Student: The site on this target, a PPOX class F420-dependent enzyme, includes a lone tryptophan in a loop. What does an antibody Fv meet around it?

The target sequence is MTESTGLRLPPTAVDLIEGGPLGHVVTLNEDGSPHVTCVWVGIDDGDIFFASMFNYRKTKNLMRDARVALSVESLQFHGSGLRQYLTVTGRGEVVKGGAFDLIRKLANIYIAPGAEIPPAELKVHPGYVTRIHVEEIGGVGPWAGDPPKLPSK

The starting Fv is VH: QVQLQQSGPELVRPGVSVKISCKGSGYDFDEHLMHWVKQSHAKSLEWIGVFLVFNDKANYNQKFKGRATMTVDKSSSTAYMELARLTSEDSAIYYCARKLSLDYPPSGLAYWGQGTSVTVSS VL: DIVLTQSPASLAVSLGQRATISCRASESLLKDRFNYLNWFQQKPGQPPKLLISAASNLESGVPARFIGSGSGTDFSLNIHPVEEDDTAMYFCQQDKEKPWTFGGGTKLEIK

The predicted pose of the binder on its target:
């Protein structure tokens, strides 16, 4: 049940993510220091996700401390002259299973239609899928238009 | 740090089998694949096969299928390669190796064991 | 099986100059916008060391003077400037199609 009650992404943010931008994801190391890495990001069932076939540091970090931040850059400019970008903070839920098909879906966007990444031999490996339960949306662009005032949290 | 530590040299007679071990440390052994490579001399490298540790399956180069047997012991993080019915042409250095990653982008065999010398005396 | 033909079989290069090693594949190694061609260095008594993956991606800790290039069937490894530590065997290897195969190797010596 449960918990699909995080903030919904506006359609403009969904469009940005589905366009295949690289995401920069931040997770917390055991000592509390930040770890930043690039990921392919997508939308599945309305949620932001990223996936991997193996249990990398970002995945291990999130299993221990679910706090996560994501920044995605748009190619478009805001009327202010700034490049548009989306920021998301929230909690990452790591689930074992389903990674192969989701990475193949992302590879169609990030690499080429029909790309065989991961290779077929990994299909039986469950892998890891992280879903981001969104708590705050920000940045510069149409996704930050409302309610955008100064931070009140 | 990722390390692959192989068993020591083997001197054997023709017709017997040899079993080489490769212990992995510094990484999640069950989350990766283990490759095996034969080097008969300085210019001869041959891929033997790959063991898919997560589902206990092996894919062999047809040249070695039926003679090579790859296995793992997950509890000790150790991979094994057994080669049967040895001849003098099997005298070689045998390596275990692991890719850096199997995700995107494609990567190569970044981690290698130190090698196990097998000498088949006639 | 995909055959990799390396040339030259051996090469002597003066310190500081450029070494060029070629690898030709019997079939294209290009798939999904990637070239599945790797380069290894091997010194006596040591396992192969991965230098370059996917034709041109320099591996972590490998000096930038190692440059991989090429696409499809024709690839090269350039070393410039050549240093004394570069005396070794060099192998190309394809991982597009099983069985994975290696080139016959190139011995590089510093004059």
């Amino acid at each position: 049940m449960t918990e699909s009650t995080g903030l919904r992404l506006p359609p403009t943010a969904v469009d940005l993510i589905e366009g295949g931008p690289l995401g920069h994801v931040v997770t917390l190391n055991e000592d509390g220091s930040p770890h930043v890495t690039c990921v392919w990001v997508g939308i599945d069932d309305g949620d932001i996700f990223f996936a991997s076939m193996f249990n990398y540091r970002k995945t291990k970090n999130l299993m221990r401390d679910a706090r996560v931040a994501l920044s995605v850059e748009s190619l478009q400019f805001h009327g202010s002259g700034l490049r548009q970008y989306l920021t998301v903070t929230g909690r990452g839920e790591v689930v074992k299973g389903g990674a192969f098909d989701l990475i193949r879906k992302l590879a169609n966007i990030y690499i080429a239609p029909g790309a065989e990444i991961p290779p077929a031999e990994l299909k039986v490996h469950p892998g890891y899928v992280t879903r981001i339960h969104v708590e705050e949306i920000g940045g510069v662009g149409p996704w930050a238009g409302d309610p955008p005032k100064l931070p009140s949290k | 740090q990722v390390q692959l530590q192989q068993s020591g040299p083997e001197l054997v007679r023709p017709g017997v089998s040899v079993k080489i071990s490769c212990k992995g440390s510094g990484y999640d052994f069950d989350e990766h694949l283990m490759h095996w490579v034969k080097q008969s001399h300085a210019k001869s490298l041959e891929w033997i096969g790959v063991f898919l540790v997560f589902n206990d399956k092996a894919n062999y180069n047809q040249k070695f299928k039926g003679r090579a047997t790859m296995t793992v012991d997950k509890s000790s993080s150790t991979a094994y390669m057994e080669l049967a019915r040895l001849t003098s042409e099997d005298s070689a250095i045998y390596y275990c190796a692991r890719k850096l990653s199997l995700d995107y982008p494609p990567s190569g065999l970044a981690y290698w064991g130190q090698g196990t010398s097998v000498t088949v005396s006639s | 099986d995909i055959v990799l033909t390396q040339s030259p079989a051996s090469l002597a290069v003066s310190l500081g100059q450029r070494a060029t090693i070629s690898c030709r594949a019997s079939e294209s190694l290009l798939k999904d916008r990637f070239n599945y061609l790797n380069w290894f260095q091997q010194k006596p008594g040591q396992p192969p060391k991965l230098l370059i993956s996917a034709a041109s991606n320099l591996e972590s800790g490998v000096p930038a003077r190692f440059i991989g290039s090429g696409s499809g069937t024709d690839f090269s490894l350039n070393i410039h400037p050549v240093e004394e530590d570069d005396t070794a065997m060099y192998f190309c290897q394809q991982d597009k199609e099983k069985p994975w195969t290696f080139g016959g190797g190139t011995k590089l010596e510093i004059k």

Tutor: Besides Trp40, it meets aromatic Phe54, Tyr56 and Tyr128, and a stretch from Ile111 to His125 mixing nonpolar side chains with glutamates. All structures and binding effects here are computed, not measured. H: and L: mark the antibody's heavy and light chains, and unprefixed residues are the target's. Numbering is sequential along each chain.

Student: How would you classify the effect of H:Glu31→Asp, H:Leu102→Tyr and H:Tyr104→Phe on binding?

Tutor: Predicted binding is greatly increased, making this the best design so far. In CDR-H3, H:Leu102 only grazes the target, whereas tyrosine rests against Phe54, Pro119 and Leu122. H:Phe104 keeps the contacts with Trp40 and Ile111, and H:Asp31 in CDR-H1 still hydrogen-bonds to His125 and Tyr128. Better filling of a nonpolar patch is a plausible cause, though the changes come together.

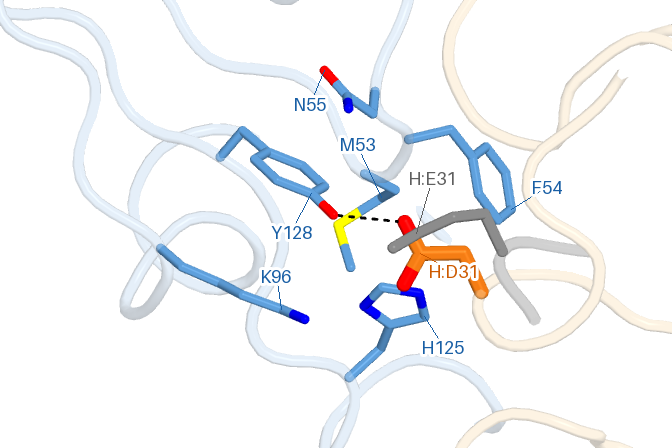
H:Glu31→Asp near Phe54, His125 and Tyr128, with the old side chain gray, the new one orange and target residues blue. Throughout, dashed lines are the polar contacts of just the one model drawn; a bond that most other predictions lack is treated as absent in the text.

Student: What is the impact of H:Tyr102→Asn, H:Asp103→Glu and L:Asp32→Asn?

Tutor: Modelled binding strength falls sharply. The small, polar H:Asn102 keeps Phe54 but loses Pro119 and Leu122. The longer H:Glu103 still bonds to the Met53 backbone but misses the hydrogen bond to Tyr56. L:Asn32 in CDR-L1 adds contacts, so the heavy-chain losses are the likelier cause.

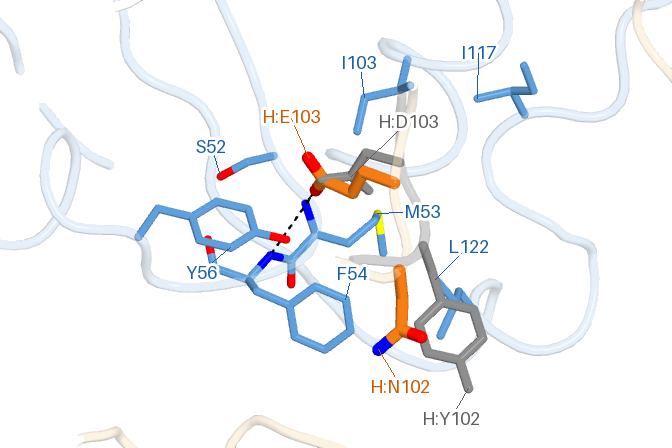
H:Asp103→Glu and H:Tyr102→Asn beside Met53, Phe54, Tyr56 and Leu122.

Student: Do H:Asn55→Ser, H:Asp103→Asn and H:Phe104→Trp disrupt association?

Tutor: Yes, it is predicted to weaken. H:Asn103 keeps the Tyr56 bond but lets go of Met53, suggesting that aspartate's charge and length both matter. H:Ser55 in CDR-H2 draws away from Val124, H:Trp104 finds no new partner, and H:Asp31 loses its bond to Tyr128.

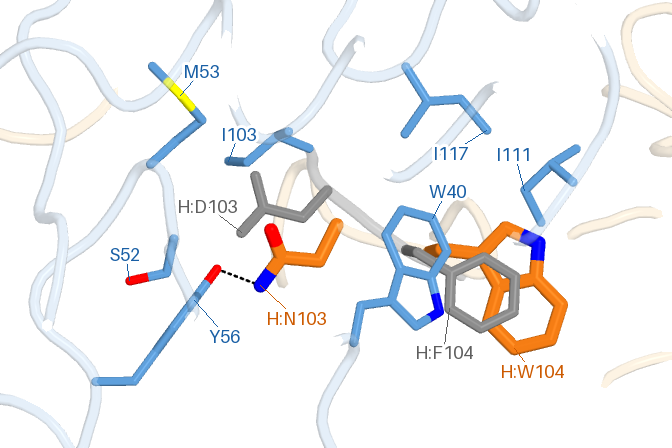
H:Asp103→Asn and H:Phe104→Trp near Trp40, Met53, Tyr56 and Ile111.

Student: How do H:Asp31→Asn and H:Tyr102→Phe affect binding?

Tutor: Computed binding is decreased. H:Asn31 retains its backbone bond to His125 but loses Tyr128, whose hydroxyl may prefer a charged acceptor. H:Phe102 stays against Phe54 and Leu122, trading Pro119 for Met53 and His125. Either change could be responsible.

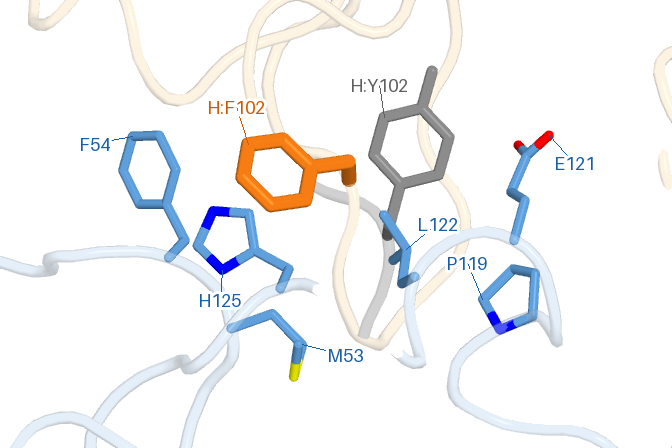
H:Tyr102→Phe among Phe54, Pro119, Leu122 and His125.

Student: What do H:Ser101→His and H:Pro105→Gly do to binding strength?

Tutor: It increases in the prediction, and this becomes the best design so far. The contacts explain little: H:His101 merely brushes Phe54 and Tyr56, and H:Gly105 brushes Ile117. H:Phe104 does gain Ser52, so perhaps replacing the rigid proline lets CDR-H3 settle differently.

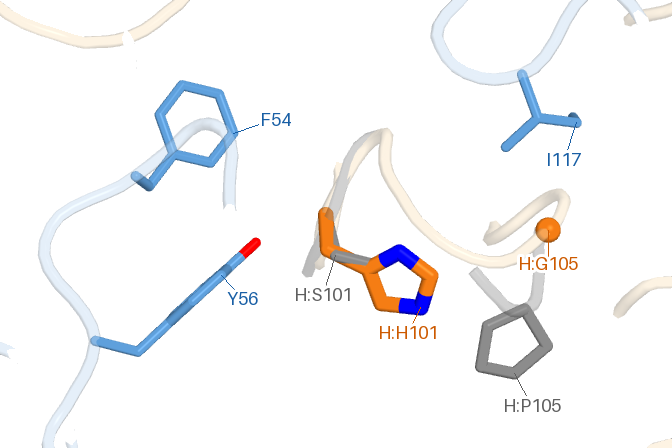
H:Ser101→His and H:Pro105→Gly with Phe54, Tyr56 and Ile117.

Student: Is association disrupted by H:Leu33→Phe and H:Asn55→Asp?

Tutor: Yes, severely, according to the prediction. H:Phe33 in CDR-H1 presses on Glu121 and Leu122, which leucine scarcely reaches, but H:Phe54 loses Leu122 and H:Asp31 loses bonds to His125 and Tyr128. The ring may crowd its neighbours. H:Asp55 also loosens the Val124 contact and brings a negative charge near Glu121.

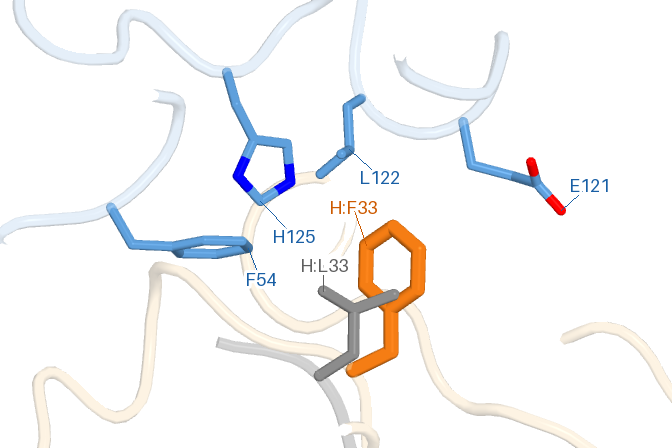
H:Leu33→Phe near Phe54, Glu121, Leu122 and His125.

Student: Where would you place H:Lys99→Pro with L:Asp32→Asn?

Tutor: Predicted binding is essentially unchanged, so neither is carried forward. Neither residue at H:99 holds on to the target. L:Asn32 keeps the Ala115 contact and the bond to the Glu116 backbone, and adds close contact with Glu116 and Ile117, while L:Lys31 stops leaning on Glu116. Extra contacts need not mean a gain.

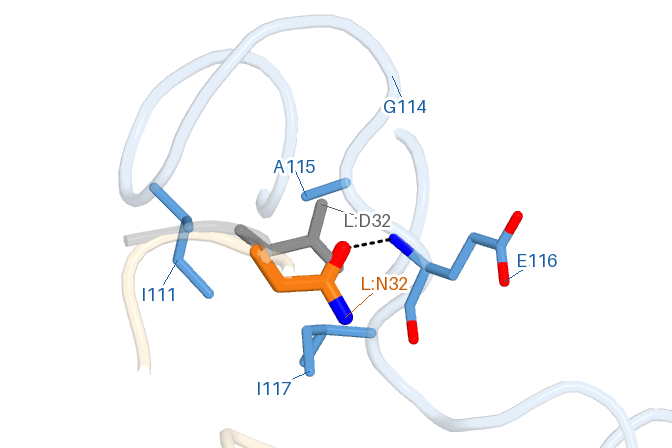
L:Asp32→Asn beside Ala115, Glu116 and Ile117.

Student: What impact do H:Val50→Thr, L:Asp32→Leu and L:Phe34→Tyr have?

Tutor: Binding strength is expected to decrease. L:Leu32 still touches Ala115, but its side chain cannot hydrogen-bond, and the bond to the Glu116 backbone disappears. That seems the likeliest cost, since L:Tyr34 meets Ile111 as phenylalanine does and H:Thr50 gives up only a faint touch on Glu121.

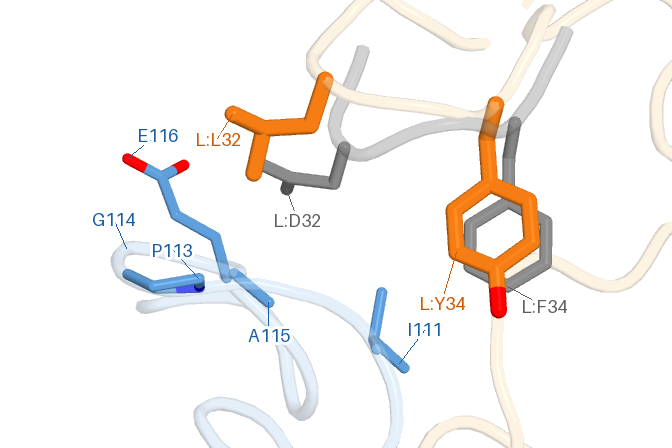
L:Asp32→Leu and L:Phe34→Tyr near Ile111, Ala115 and Glu116.

Student: Do H:Tyr102→Phe and H:Asp103→Gly disrupt association?

Tutor: Yes, predicted association is far weaker, with no reliable placement on the target, so new contacts cannot be read. Glycine removes the carboxylate that bonds to Met53 and Tyr56. An earlier variant with H:Phe102 still docks, which points toward the loss of aspartate.

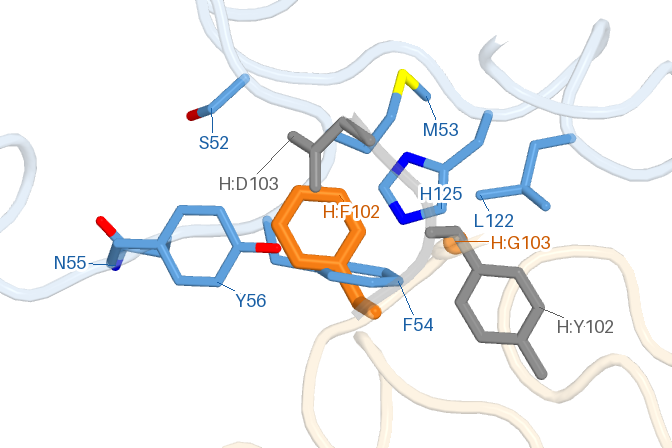
H:Tyr102→Phe and H:Asp103→Gly laid onto the earlier design's pose, near Met53, Phe54 and Tyr56.

Student: How would you classify H:Asp31→Arg, H:Asn59→Tyr and L:Lys98→Arg?

Tutor: Predicted binding is greatly decreased, and the arrangement is uncertain. H:Arg31 puts a long cation where a short acid bonds to His125 and Tyr128. The other changes add bulk near Glu121, which H:Asn59 skims and L:Lys98 in CDR-L3 holds by a salt bridge. Their effects cannot be separated.

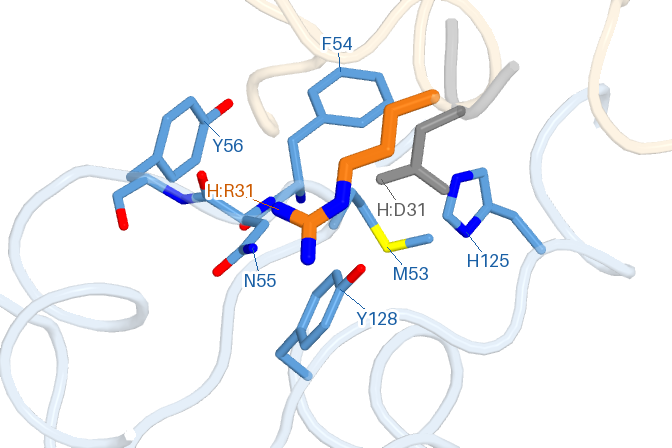
H:Asp31→Arg laid onto the earlier design's pose, near His125 and Tyr128.

Student: What happens to binding strength with H:Tyr102→Leu, H:Phe104→Tyr and H:Gly105→Pro?

Tutor: It drops steeply in the prediction. All three restore starting residues. H:Leu102 reaches Phe54 and Leu122 but not Pro119, H:Tyr104 keeps Trp40 but trades Ser52 for Ile111, and H:Pro105 stands clear of Ile117. H:Asp31 and H:His101 apparently cannot sustain the earlier gains by themselves.

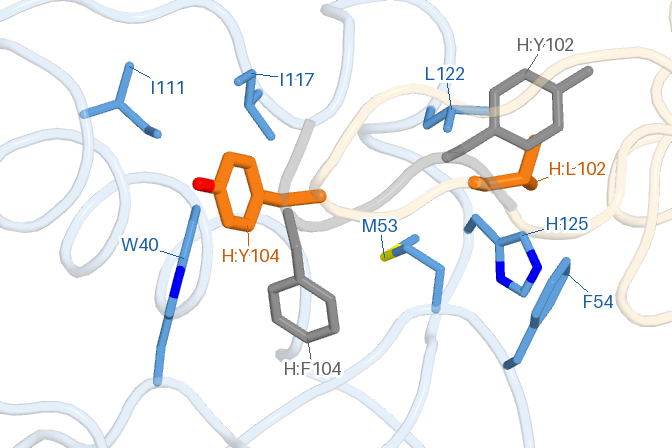
H:Tyr102→Leu and H:Phe104→Tyr near Trp40, Phe54, Ile111 and Leu122.

Student: Do H:Leu33→Val, L:Asp32→Asn and L:Glu59→Tyr disrupt association?

Tutor: No, it is predicted to strengthen, giving a new best design so far. L:Asn32 again lies along Ala115, Glu116 and Ile117, but those contacts bring no gain alongside H:Pro99. H:Val33 hardly meets the target, and L:Tyr59 has no lasting contact. Elsewhere, H:Tyr102 gains a hydrogen bond to Glu121, and H:His101 settles against Phe54 and Tyr56. The smaller valine may make room, though that is an inference.

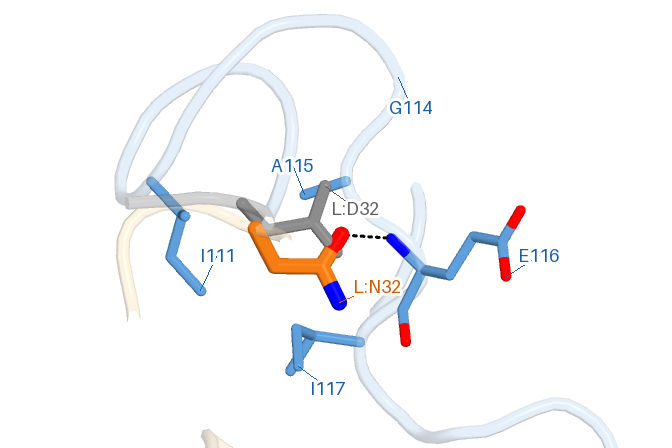
L:Asp32→Asn with Ile111, Ala115, Glu116 and Ile117.

Student: What is the effect of H:Phe54→Leu, H:Phe104→Met and L:Asn32→Gln?

Tutor: Computed binding is much decreased. H:Leu54 keeps His125 and gains Pro126 but loses Glu121, Leu122 and Val124. H:Met104 keeps Trp40 but shifts from Ser52, Tyr56 and Ile103 toward Cys38 and Val39. The longer L:Gln32 bonds to the backbone of Gly114 instead of Glu116. Flat rings and a short amide seem to fit these surfaces better.

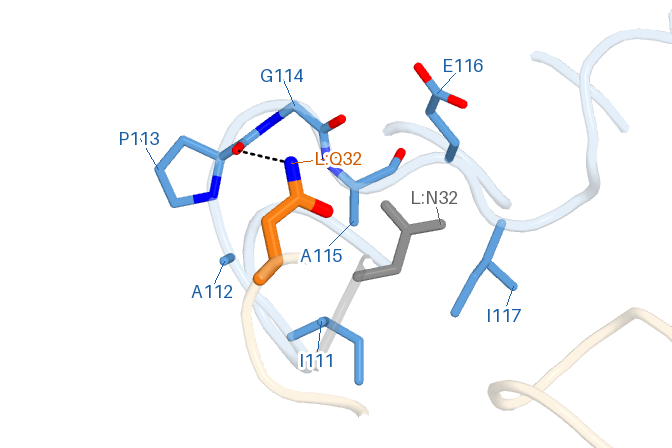
L:Asn32→Gln beside Gly114, Ala115, Glu116 and Ile117.

Student: What is the impact of H:Phe54→Ser, L:Asn32→Arg and L:Phe34→Arg?

Tutor: Predicted strength falls heavily, and no trustworthy complex emerges. Serine is probably too small to cover Leu122, Val124 and His125. The arginines replace a compact backbone partner and a ring against Ile111, where long, charged side chains plausibly fit poorly.

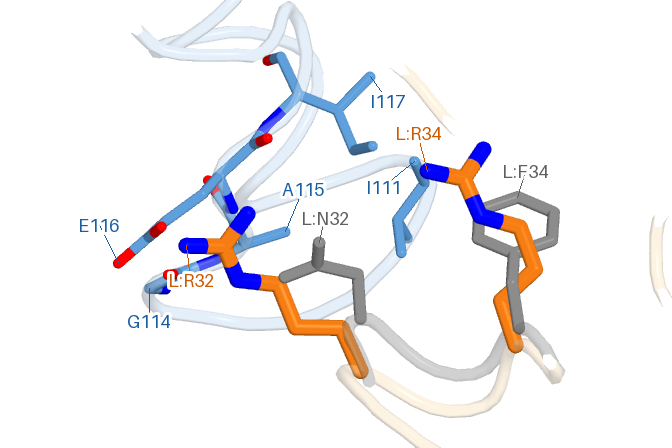
L:Asn32→Arg and L:Phe34→Arg laid onto the earlier design's pose, near Ile111 and Glu116.

Student: Do H:Asn55→His, H:Tyr102→Ala and L:Phe34→Trp disrupt association?

Tutor: Yes, the prediction is much poorer, with the Fv's position in doubt. Alanine removes the ring spanning Phe54, Pro119 and Leu122, and the hydroxyl available to Glu121. That is a likely cost, but the added bulk beside Val124 and Ile111 may contribute.

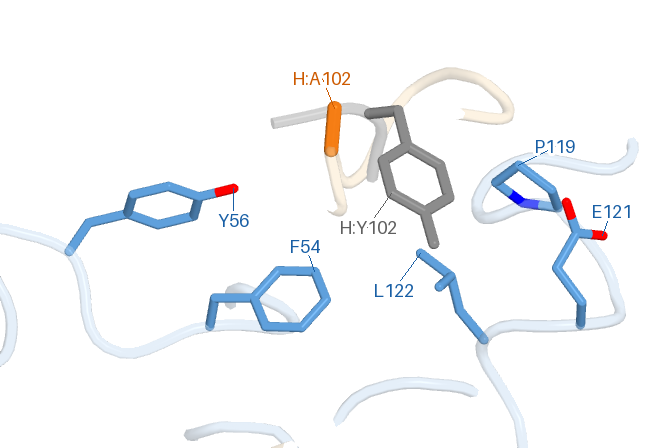
H:Tyr102→Ala near Phe54, Pro119, Glu121 and Leu122.

Student: How would you classify H:Asp28→Gln, H:Phe104→Leu and L:Lys31→Arg?

Tutor: Modelled binding is decreased. H:Gln28 forms hydrogen bonds to Asn55 and Tyr128 that aspartate lacks. However, H:Leu104 keeps Trp40 and Ile103 while losing Ser52 and Tyr56, and L:Arg31 gives up the salt bridge to Glu116. Keeping a charge does not guarantee keeping its partner.

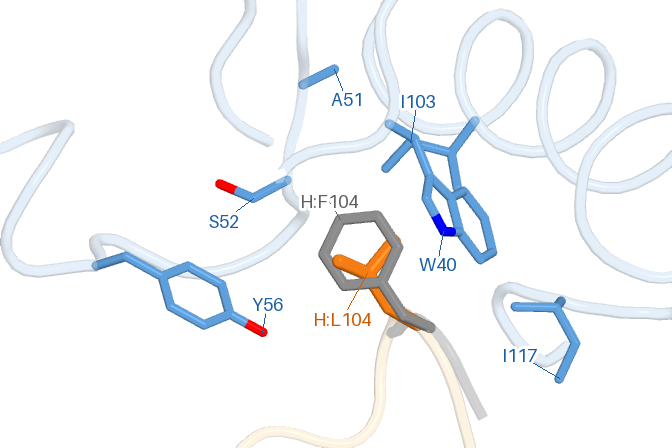
H:Phe104→Leu among Trp40, Ser52, Tyr56 and Ile103.

Student: How does binding strength respond to H:Tyr102→His and L:Phe34→Tyr?

Tutor: It is predicted to decrease greatly. H:His102 only skims Tyr56, abandoning Phe54, Pro119, Leu122 and the bond to Glu121. L:Tyr34 keeps Ile111 and adds Ile117, so the smaller, more polar ring at H:102 is the likelier cause.

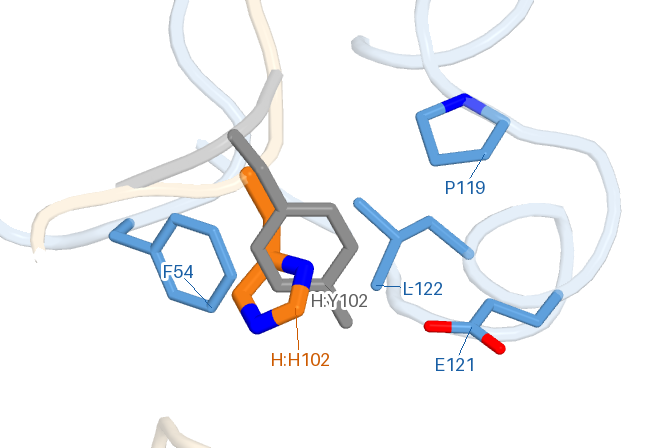
H:Tyr102→His near Phe54, Pro119, Glu121 and Leu122.

Student: Which design is best overall?

Tutor: The one combining H:Glu31→Asp, H:Leu33→Val, H:Ser101→His, H:Leu102→Tyr, H:Tyr104→Phe, H:Pro105→Gly, L:Asp32→Asn and L:Glu59→Tyr. It is predicted to bind far better than the start, with a confidently modelled interface.

Its sequence is VH: QVQLQQSGPELVRPGVSVKISCKGSGYDFDDHVMHWVKQSHAKSLEWIGVFLVFNDKANYNQKFKGRATMTVDKSSSTAYMELARLTSEDSAIYYCARKLHYDFGPSGLAYWGQGTSVTVSS VL: DIVLTQSPASLAVSLGQRATISCRASESLLKNRFNYLNWFQQKPGQPPKLLISAASNLYSGVPARFIGSGSGTDFSLNIHPVEEDDTAMYFCQQDKEKPWTFGGGTKLEIK

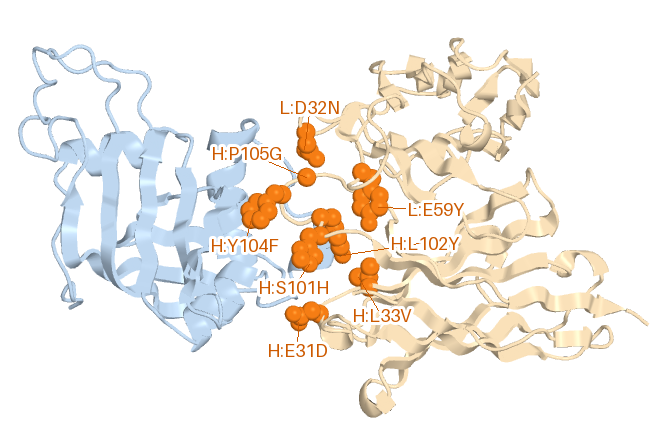
The whole final complex, with the target pale blue, the binder pale orange and side chains that differ from the start as orange spheres.

Student: So what does this target want from a binder?

Tutor: The predictions favor a CDR-H3 with a short acid between aromatic rings. H:Tyr102 covers Phe54, Pro119 and Leu122 and bonds to Glu121. H:Asp103 bonds to the Met53 backbone and Tyr56, and H:Phe104 sits against Trp40, Ser52, Tyr56 and Ile103. H:His101 and H:Gly105 flank them.

Around that core, they favor a short acid at H:31 for His125 and Tyr128, a ring at H:54 over Leu122 and Val124, and asparagine beside it at H:55. On the light chain, they favor asparagine or aspartate at L:32 for the Glu116 backbone, phenylalanine at L:34 against Ile111, and lysines at L:31 and L:98 for Glu116 and Glu121.

They disfavor replacing the rings at H:54, H:102 and H:104, lengthening or neutralizing H:Asp103, adding bulk at H:33, and putting long or nonpolar side chains at L:32. Because every variant combines changes, each preference for a single position remains an inference.